# Fitting a minibinder to a helical face of Fido

The binder covered a largely helical face of Fido, a protein-threonine AMPylation protein from Bacteroidota. Most of this surface was nonpolar, with charged side chains around its rim.

Target sequence, possibly a single domain of the protein: MHAELLLIHPFREGNGRTARILANLMSRKAGYGSLKFEKIRNNEFEDYILAVQATANNEYNLMEKFITFIFPD

Starting minibinder, 89 residues: MSKEEFKKALKEAVRKSDGGWYGKLSPSAKEVVDEIIEEFVNELSEDIEEMSSESEMRELIEYIAKLTPAFYRIFMKIARKMKKLAKSQ

Predicted structure:
């Protein structure tokens, strides 16, 4: 049962990059362009990391809002 | 662990994740997910080679296996919203 705690702990810093790669692949396969991650400023990076952590814990609202914010035109 | 072994382990983990989520997909959706996994592994080739620990690799595999169905659901929801928004304009 505690695998969720291990997932949160060991890859916190690296999980942002792997999640970004996965999200971009999903966007491209859906027929859209790459996500506009360049819109993320330094003051928004913590929000992104929190959204990734929440998604890993089956709470999707934060990530949905974040992806909508960076969604390609 | 080799890149090929990592890819095999990741595919197995994704397919078993979330109560067998992958098995419920249409054949075309399964193909899309498989392509995503292959491209994902290709983009991480150097990272996989640099990992010195099999336990780190397994933690990454389980992490991605958990995220994959979640991101798929999120993107399907967003795609439906984008279709509705385009029609209402």
């Amino acid at each position: 049962m505690h695998a969720e705690l291990l997932l949160i702990h060991p890859f916190r810093e690296g999980n942002g990059r792997t999640a970004r790669i996965l999200a971009n692949l999903m966007s491209r396969k859906a027929g859209y362009g790459s996500l506009k991650f360049e819109k993320i400023r330094n003051n928004e990076f913590e929000d992104y990391i929190l959204a990734v952590q929440a998604t890993a814990n089956n709470e999707y609202n934060l990530m949905e809002k974040f992806i909508t914010f960076i969604f390609p035109d | 662990m080799s890149k090929e072994e990592f890819k095999k382990a990741l595919k197995e983990a994704v397919r078993k994740s979330d109560g067998g989520w992958y098995g419920k997909l249409s054949p075309s959706a399964k193909e899309v997910v498989d392509e995503i996994i292959e491209e994902f592994v290709n983009e991480l080739s150097e990272d996989i080679e640099e990992m010195s620990s099999e336990s780190e690799m397994r933690e990454l595999i389980e992490y991605i296996a958990k995220l994959t169905p979640a991101f798929y659901r999120i993107f399907m929801k967003i795609a439906r919203k984008m279709k509705k928004l385009a029609k209402s304009q």

All structures and outcomes here came from computer prediction, and none was measured in an experiment.

Binder helix 2 lay along the target's Thr18, Ile21, Leu22 and Leu25, forming salt bridges to Arg17, Arg28 and Lys29. Helix 3 ran from the target's Phe11 across Ala19, Ala23, Met26, Thr55 and Ala56 toward Tyr60, Met63, Glu64 and Ile67. Each variant was made from, and compared with, the best design up to that point, called the working design. All mutations were in the binder.

## Nonpolar contacts along helices 2 and 3

L44M/E59P/I64L left predicted binding about the same. Binder position 44 traded the target's Thr18 for Ile21, while Leu64 settled against Thr18. Proline at 59 gave up the glutamate's contact with target Phe11 and only grazed Leu7. These small gains and losses may have cancelled, and the starting design stayed in place.

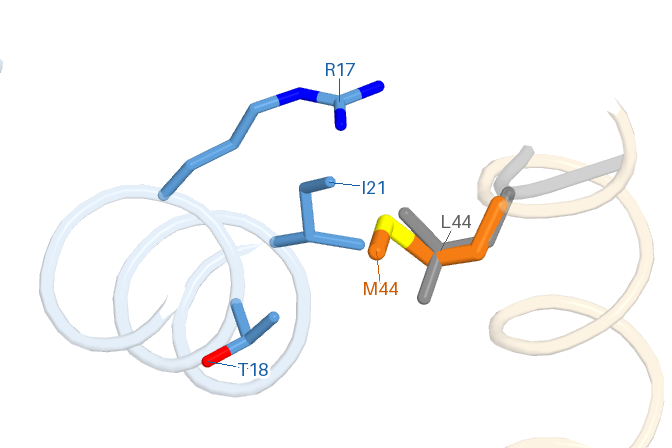
L44M beside target Arg17, Thr18 and Ile21, with the old side chain gray, the new one orange and the target's residues blue. Dashes in these pictures mark polar contacts in a single prediction; some don't hold up in repeat predictions, and the text doesn't count them.

F75Q made little difference to predicted binding and was not kept. The binder's Phe75 had rested on target Ala23, Met26, Ser27, Leu35 and Ile67. Glutamine retained only Ala23 and Ile67, but added a hydrogen bond to the Ala23 backbone, which may have offset the lost nonpolar contact.

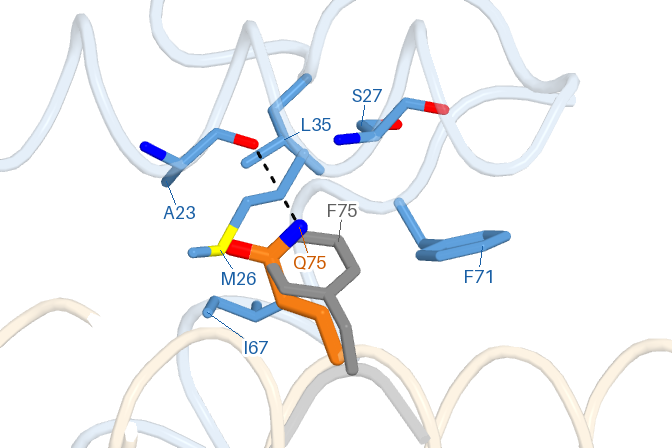
F75Q among target Ala23, Met26, Ser27, Leu35 and Ile67.

With Y63F, predicted binding was stronger, and this variant became the working design. The binder's tyrosine had lain against target Asn15 and Ala56; phenylalanine kept both and also reached Val52. Removing the hydroxyl probably let the ring fit closer to this nonpolar patch, with no polar group to bury.

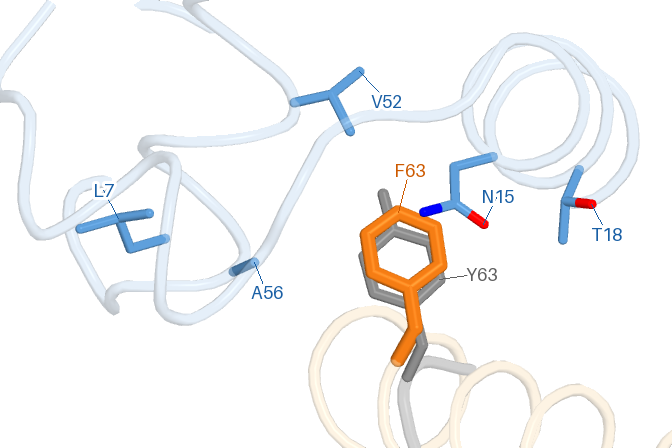
Y63F with target Asn15, Thr18, Val52 and Ala56.

E43L/L67V/F71Y weakened predicted binding and was discarded. On helix 2, Leu43 added target Leu25 to the existing Ile21 contact. On helix 3, the shorter Val67 kept target Ala56 but lost Ala19 and Thr55, while Tyr71 touched the same residues as phenylalanine had. A gap left by valine or a hydroxyl in nonpolar surroundings could each have been costly.

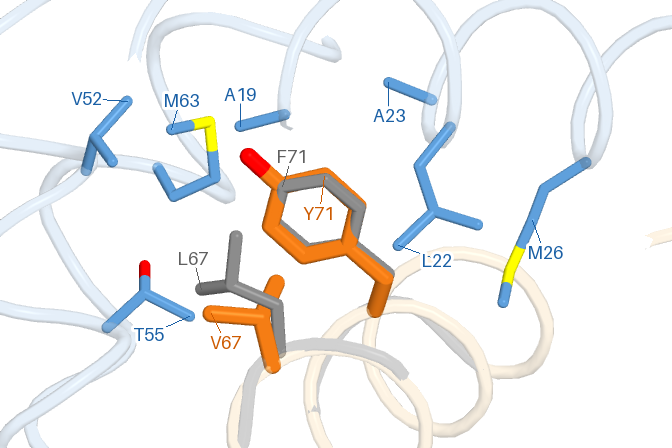
F71Y and L67V near target Ala19, Leu22, Ala23, Met26, Thr55 and Met63.

## A binder loop and the middle of helix 2

Predicted binding was essentially unchanged by D18G. Neither aspartate nor glycine at this loop position made a lasting contact with the target. The binder's Arg73 picked up target Tyr60 elsewhere, to no evident benefit, and the working design kept Asp18.

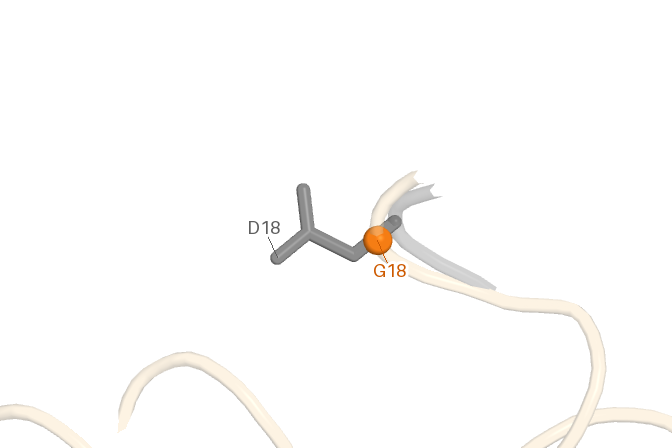
D18G, with no target residue near enough to be drawn.

F40L gave stronger predicted binding and was carried forward. The binder's Phe40 had touched target Thr18, Ile21, Leu22 and Leu25, whereas leucine touched only Ile21. The contacts alone did not explain the gain. One possibility is that the bulky ring had kept the neighboring helices from settling.

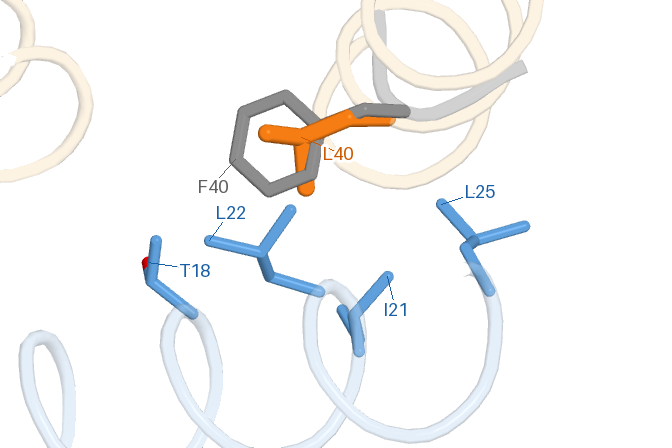
F40L facing target Thr18, Ile21, Leu22 and Leu25.

## Helix 3 between the target's Gly14 and Tyr60

For M57A/L60K/A70F, predicted binding was far weaker, so the working design stood. Binder position 57 had no stable target contact before or after. Lys60 kept leucine's contact with target Thr18 and added hydrogen bonds to Asn15, Thr18 and the Gly14 backbone. Phe70 reached target Thr55 as well as Tyr60. Meanwhile, the binder's Phe63 lost target Val52, and its Lys66 and Leu67 lost Ala56, suggesting that helix 3 had been displaced.

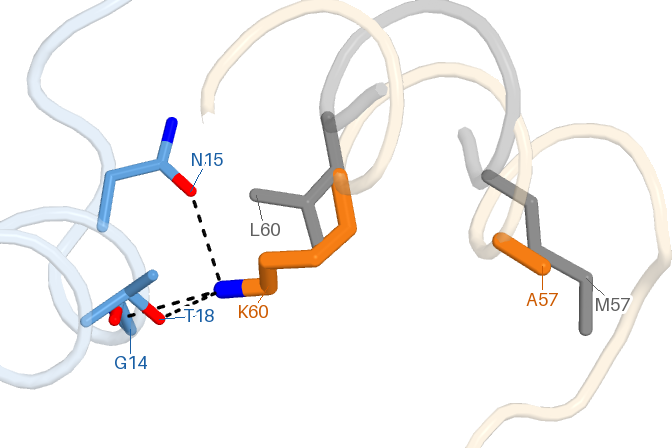
L60K and M57A, shown with target Gly14, Asn15 and Thr18.

A70F alone also made predicted binding far weaker and was dropped. Where alanine had touched only target Tyr60, the ring met Thr55, Tyr60 and Met63. Its binder neighbors paid for this: Leu67 lost target Ala56, Phe71 lost Thr55, and Ile74 lost Tyr60. The ring seemed to wedge the surfaces apart, and this mutation could have accounted for the previous variant's loss.

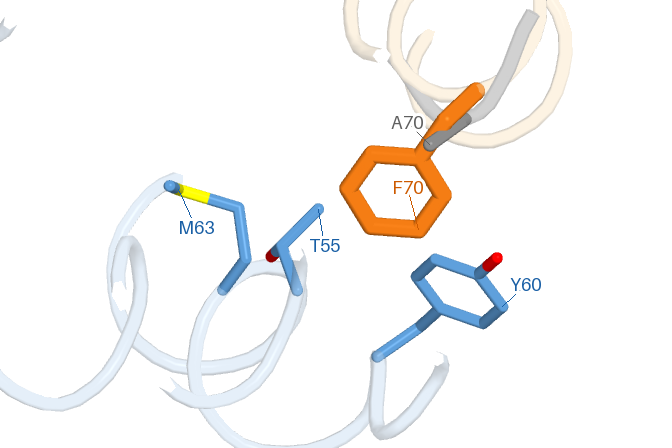
A70F against target Thr55, Tyr60 and Met63.

L60K/K77E/A79G strengthened predicted binding, and all three mutations entered the working design. The binder's Lys60 again hydrogen-bonded to target Asn15, Thr18 and the Gly14 backbone, partners well suited to an amino group. Glu77 replaced a salt bridge to target Glu64 with a nearby like charge, normally unfavorable. Gly79, like alanine, only brushed target Tyr32. The hydrogen bonds were the most visible gain, but this variant could not show which mutation helped.

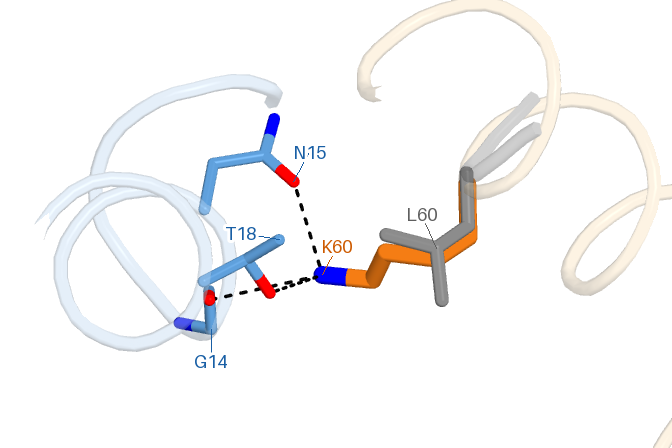
L60K beside target Gly14, Asn15 and Thr18.

When A70F was made in this new working design, predicted binding was once more far weaker, and Ala70 stayed. The ring now lay on target Tyr60, Met63 and Glu64. Despite some new contacts from the binder's Phe63 and Lys66, its Leu67, Phe71 and Ile74 lost the same partners as before. Crowding again seemed the likely cause.

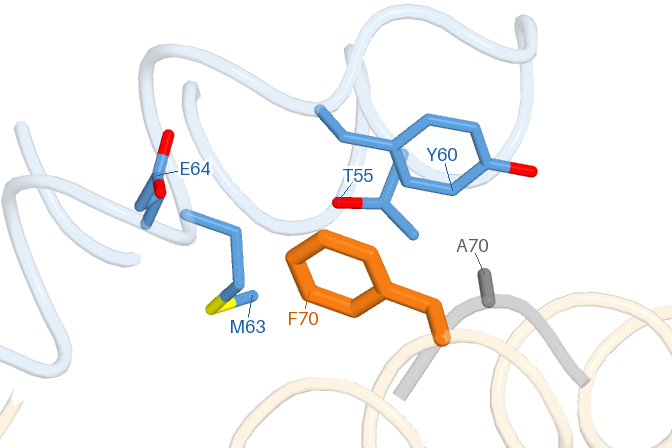
A70F with target Thr55, Tyr60, Met63 and Glu64.

## The nonpolar center and the end of helix 3

I36Q/F71M/I78F led to weaker predicted binding and was set aside. The binder's Gln36 preserved isoleucine's contacts with target Leu25, Met26 and Lys29. Met71 held target Leu22, Ala23 and Met63 but released Ala19, Met26 and Thr55. Phe78 lost isoleucine's contacts with target Glu64, Ile67 and Phe71, and only skimmed Tyr60. Both helix 3 replacements were hydrophobic, so shape was probably the problem, though their effects could not be separated.

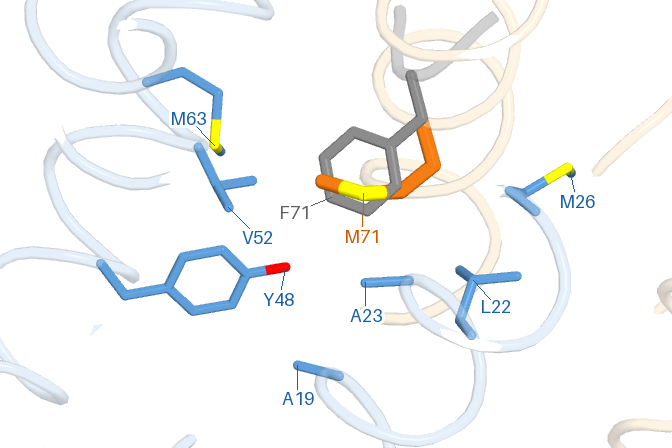
F71M among target Ala19, Leu22, Ala23, Met26 and Met63.

Under I74Y/G79I/K81N, predicted binding became far weaker, and none of the mutations was kept. The binder's Tyr74 left target Met63 and Glu64, lying instead on Thr55 and Tyr60 and hydrogen-bonding to the Tyr60 backbone. Ile79 gained target Tyr32 and Phe71, while Asn81 lost lysine's salt bridge to Glu64. The binder's Ala70 and Ile78 also lost contacts, so the added bulk may have shifted this end of the helix.

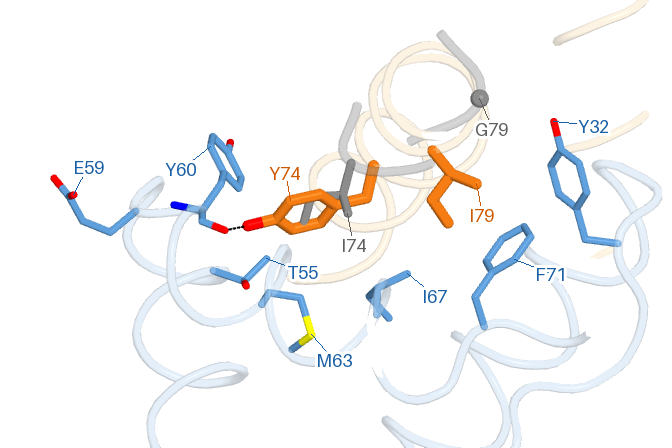
I74Y and G79I near target Tyr32, Thr55, Tyr60, Met63, Ile67 and Phe71.

T68V/F71S/G79M produced far weaker predicted binding and was rejected. The binder's Val68 made firmer contact with target Leu22 than threonine had, and Met79 reached Ala30. Ser71, however, kept only target Leu22 and Met26, losing Ala19, Ala23, Thr55 and Met63. A small polar side chain probably left this nonpolar hollow underfilled, although it was not tested alone.

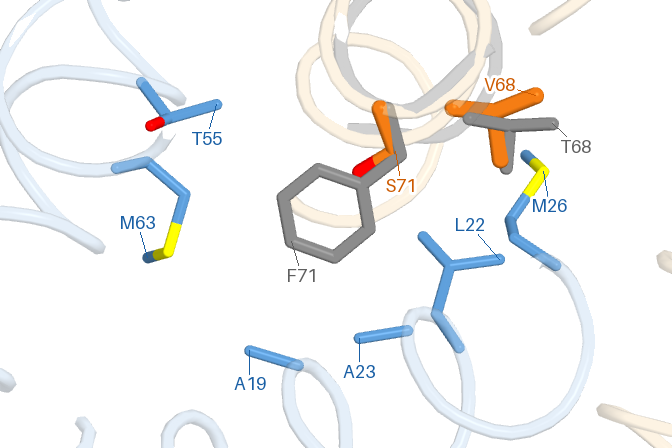
F71S and T68V with target Ala19, Leu22, Ala23, Met26, Thr55 and Met63.

## The polar rim and the helix 3 core

D47E had no appreciable effect on predicted binding. Both acids formed a salt bridge from binder helix 2 to target Arg17, so the site appeared to tolerate either length. Asp47 remained.

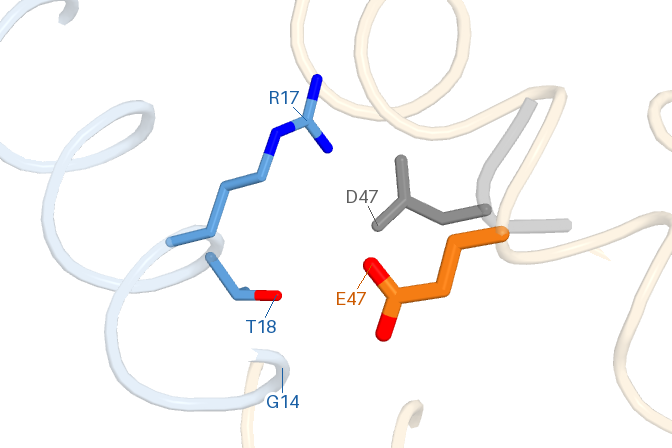
D47E next to target Gly14, Arg17 and Thr18.

With E35L/L67E/F71L, predicted binding was far weaker, and the variant was abandoned. It could not be placed on the target with confidence, so its contacts were unknown. Judging from the working design, Leu35 removed the binder's charge opposite target Lys29, Glu67 brought a charge to target Ala19, Thr55 and Ala56, and Leu71 shrank the central side chain. Any of these could have contributed.

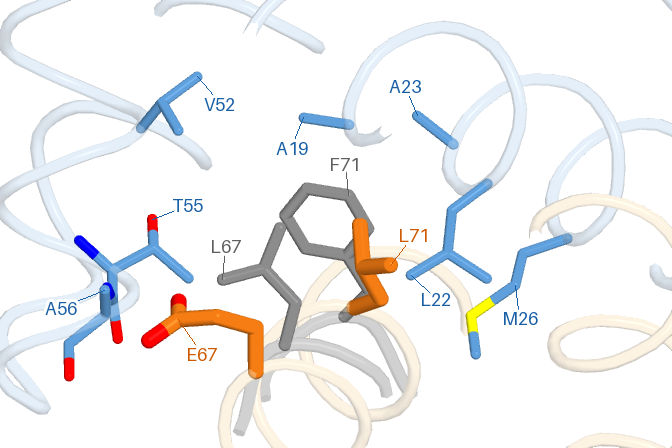
F71L and L67E laid onto the earlier design's pose, near target Ala19, Leu22, Ala23, Met26, Thr55 and Ala56.

The reversion K60L left predicted binding about level, and the binder kept Lys60. Leucine still touched target Thr18 but made none of the hydrogen bonds to Gly14, Asn15 or Thr18. Those bonds therefore seemed to add little overall, perhaps because polar groups must shed water to form them. The earlier gain may have owed more to K77E, A79G or the combination, for reasons the contacts did not reveal.

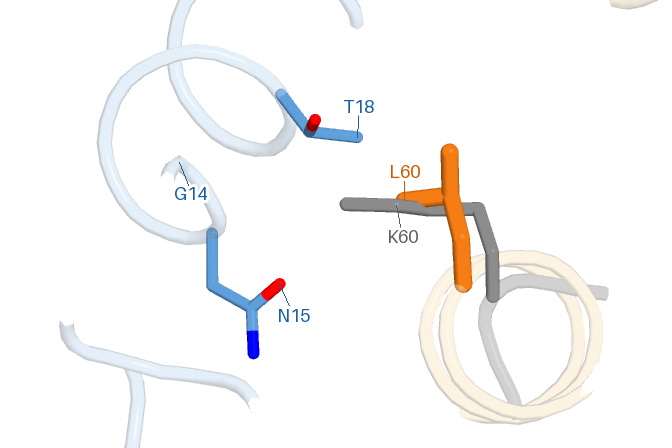
K60L beside target Gly14, Asn15 and Thr18.

E35Q/I74L/E77R resulted in weaker predicted binding and was not adopted. The binder's Gln35 reduced the salt bridge with target Lys29 to a hydrogen bond. Leu74 kept target Met63 and Glu64 but lost Tyr60. Arg77 removed the like charge near target Glu64, yet only grazed it and Tyr60, forming no salt bridge. The losses at binder positions 35 and 74 were plausible causes, but neither was isolated.

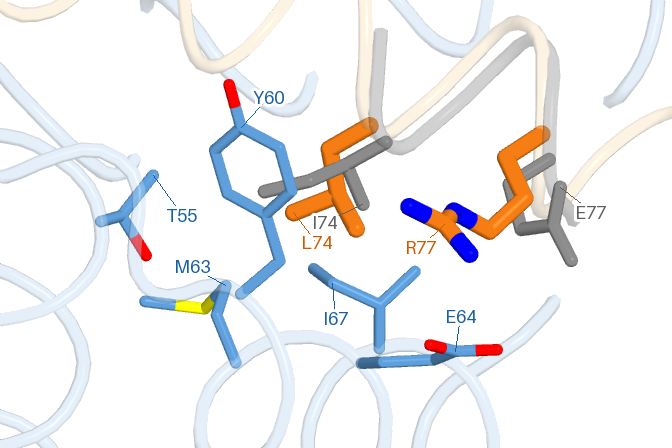
I74L and E77R near target Tyr60, Met63, Glu64 and Ile67.

## The whole interface

The best design carried F40L/Y63F/L60K/K77E/A79G. Its predicted binding was far stronger than that of the starting design, and its interface was modelled with confidence.

Final sequence: MSKEEFKKALKEAVRKSDGGWYGKLSPSAKEVVDEIIEELVNELSEDIEEMSSESEMREKIEFIAKLTPAFYRIFMEIGRKMKKLAKSQ

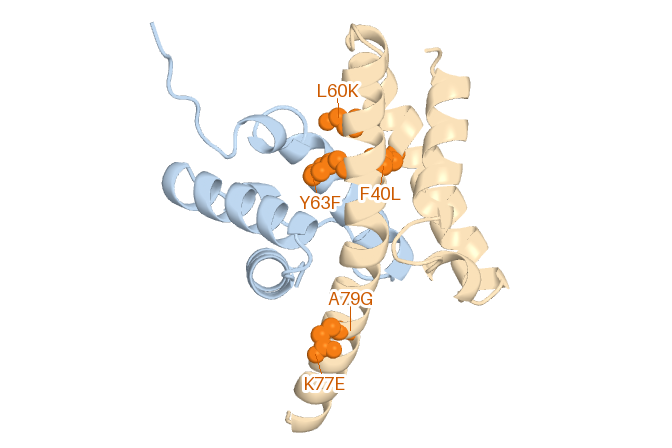
The final complex, with the target pale blue, the binder pale orange and the side chains that differ from the start as orange spheres.

## What this target wants from a binder

The predictions favored a closely fitted nonpolar stripe on binder helix 3. Its center was Phe71, over target Ala19, Leu22, Ala23, Met26, Thr55 and Met63. Around it, the binder's Leu67 covered target Ala19, Thr55 and Ala56, and its Ile74 and Ile78 lay toward target Tyr60, Met63, Glu64 and Ile67. Every variant that changed these binder positions had weaker predicted binding, though each carried several mutations.

Single mutations gave the clearest preferences: phenylalanine over tyrosine at binder position 63, leucine over phenylalanine at 40, and alanine over phenylalanine at 70, facing target Tyr60. Binder position 75 accepted phenylalanine or glutamine, and position 60 lysine or leucine.

At the rim, the favored design paired binder acids at 35 and 39 with target Lys29, either acid at 47 with Arg17, and Lys81 with Glu64, although the value of these salt bridges was never isolated. Glu77 and Gly79 were favored only as part of a combination.

Above all, the predictions argued against a bulky ring at binder position 70. Less directly, they disfavored smaller or polar side chains at 67 and 71, and added bulk at 74, 78 and 79. New contacts or hydrogen bonds were a poor guide to predicted binding, particularly when neighboring residues lost their fit.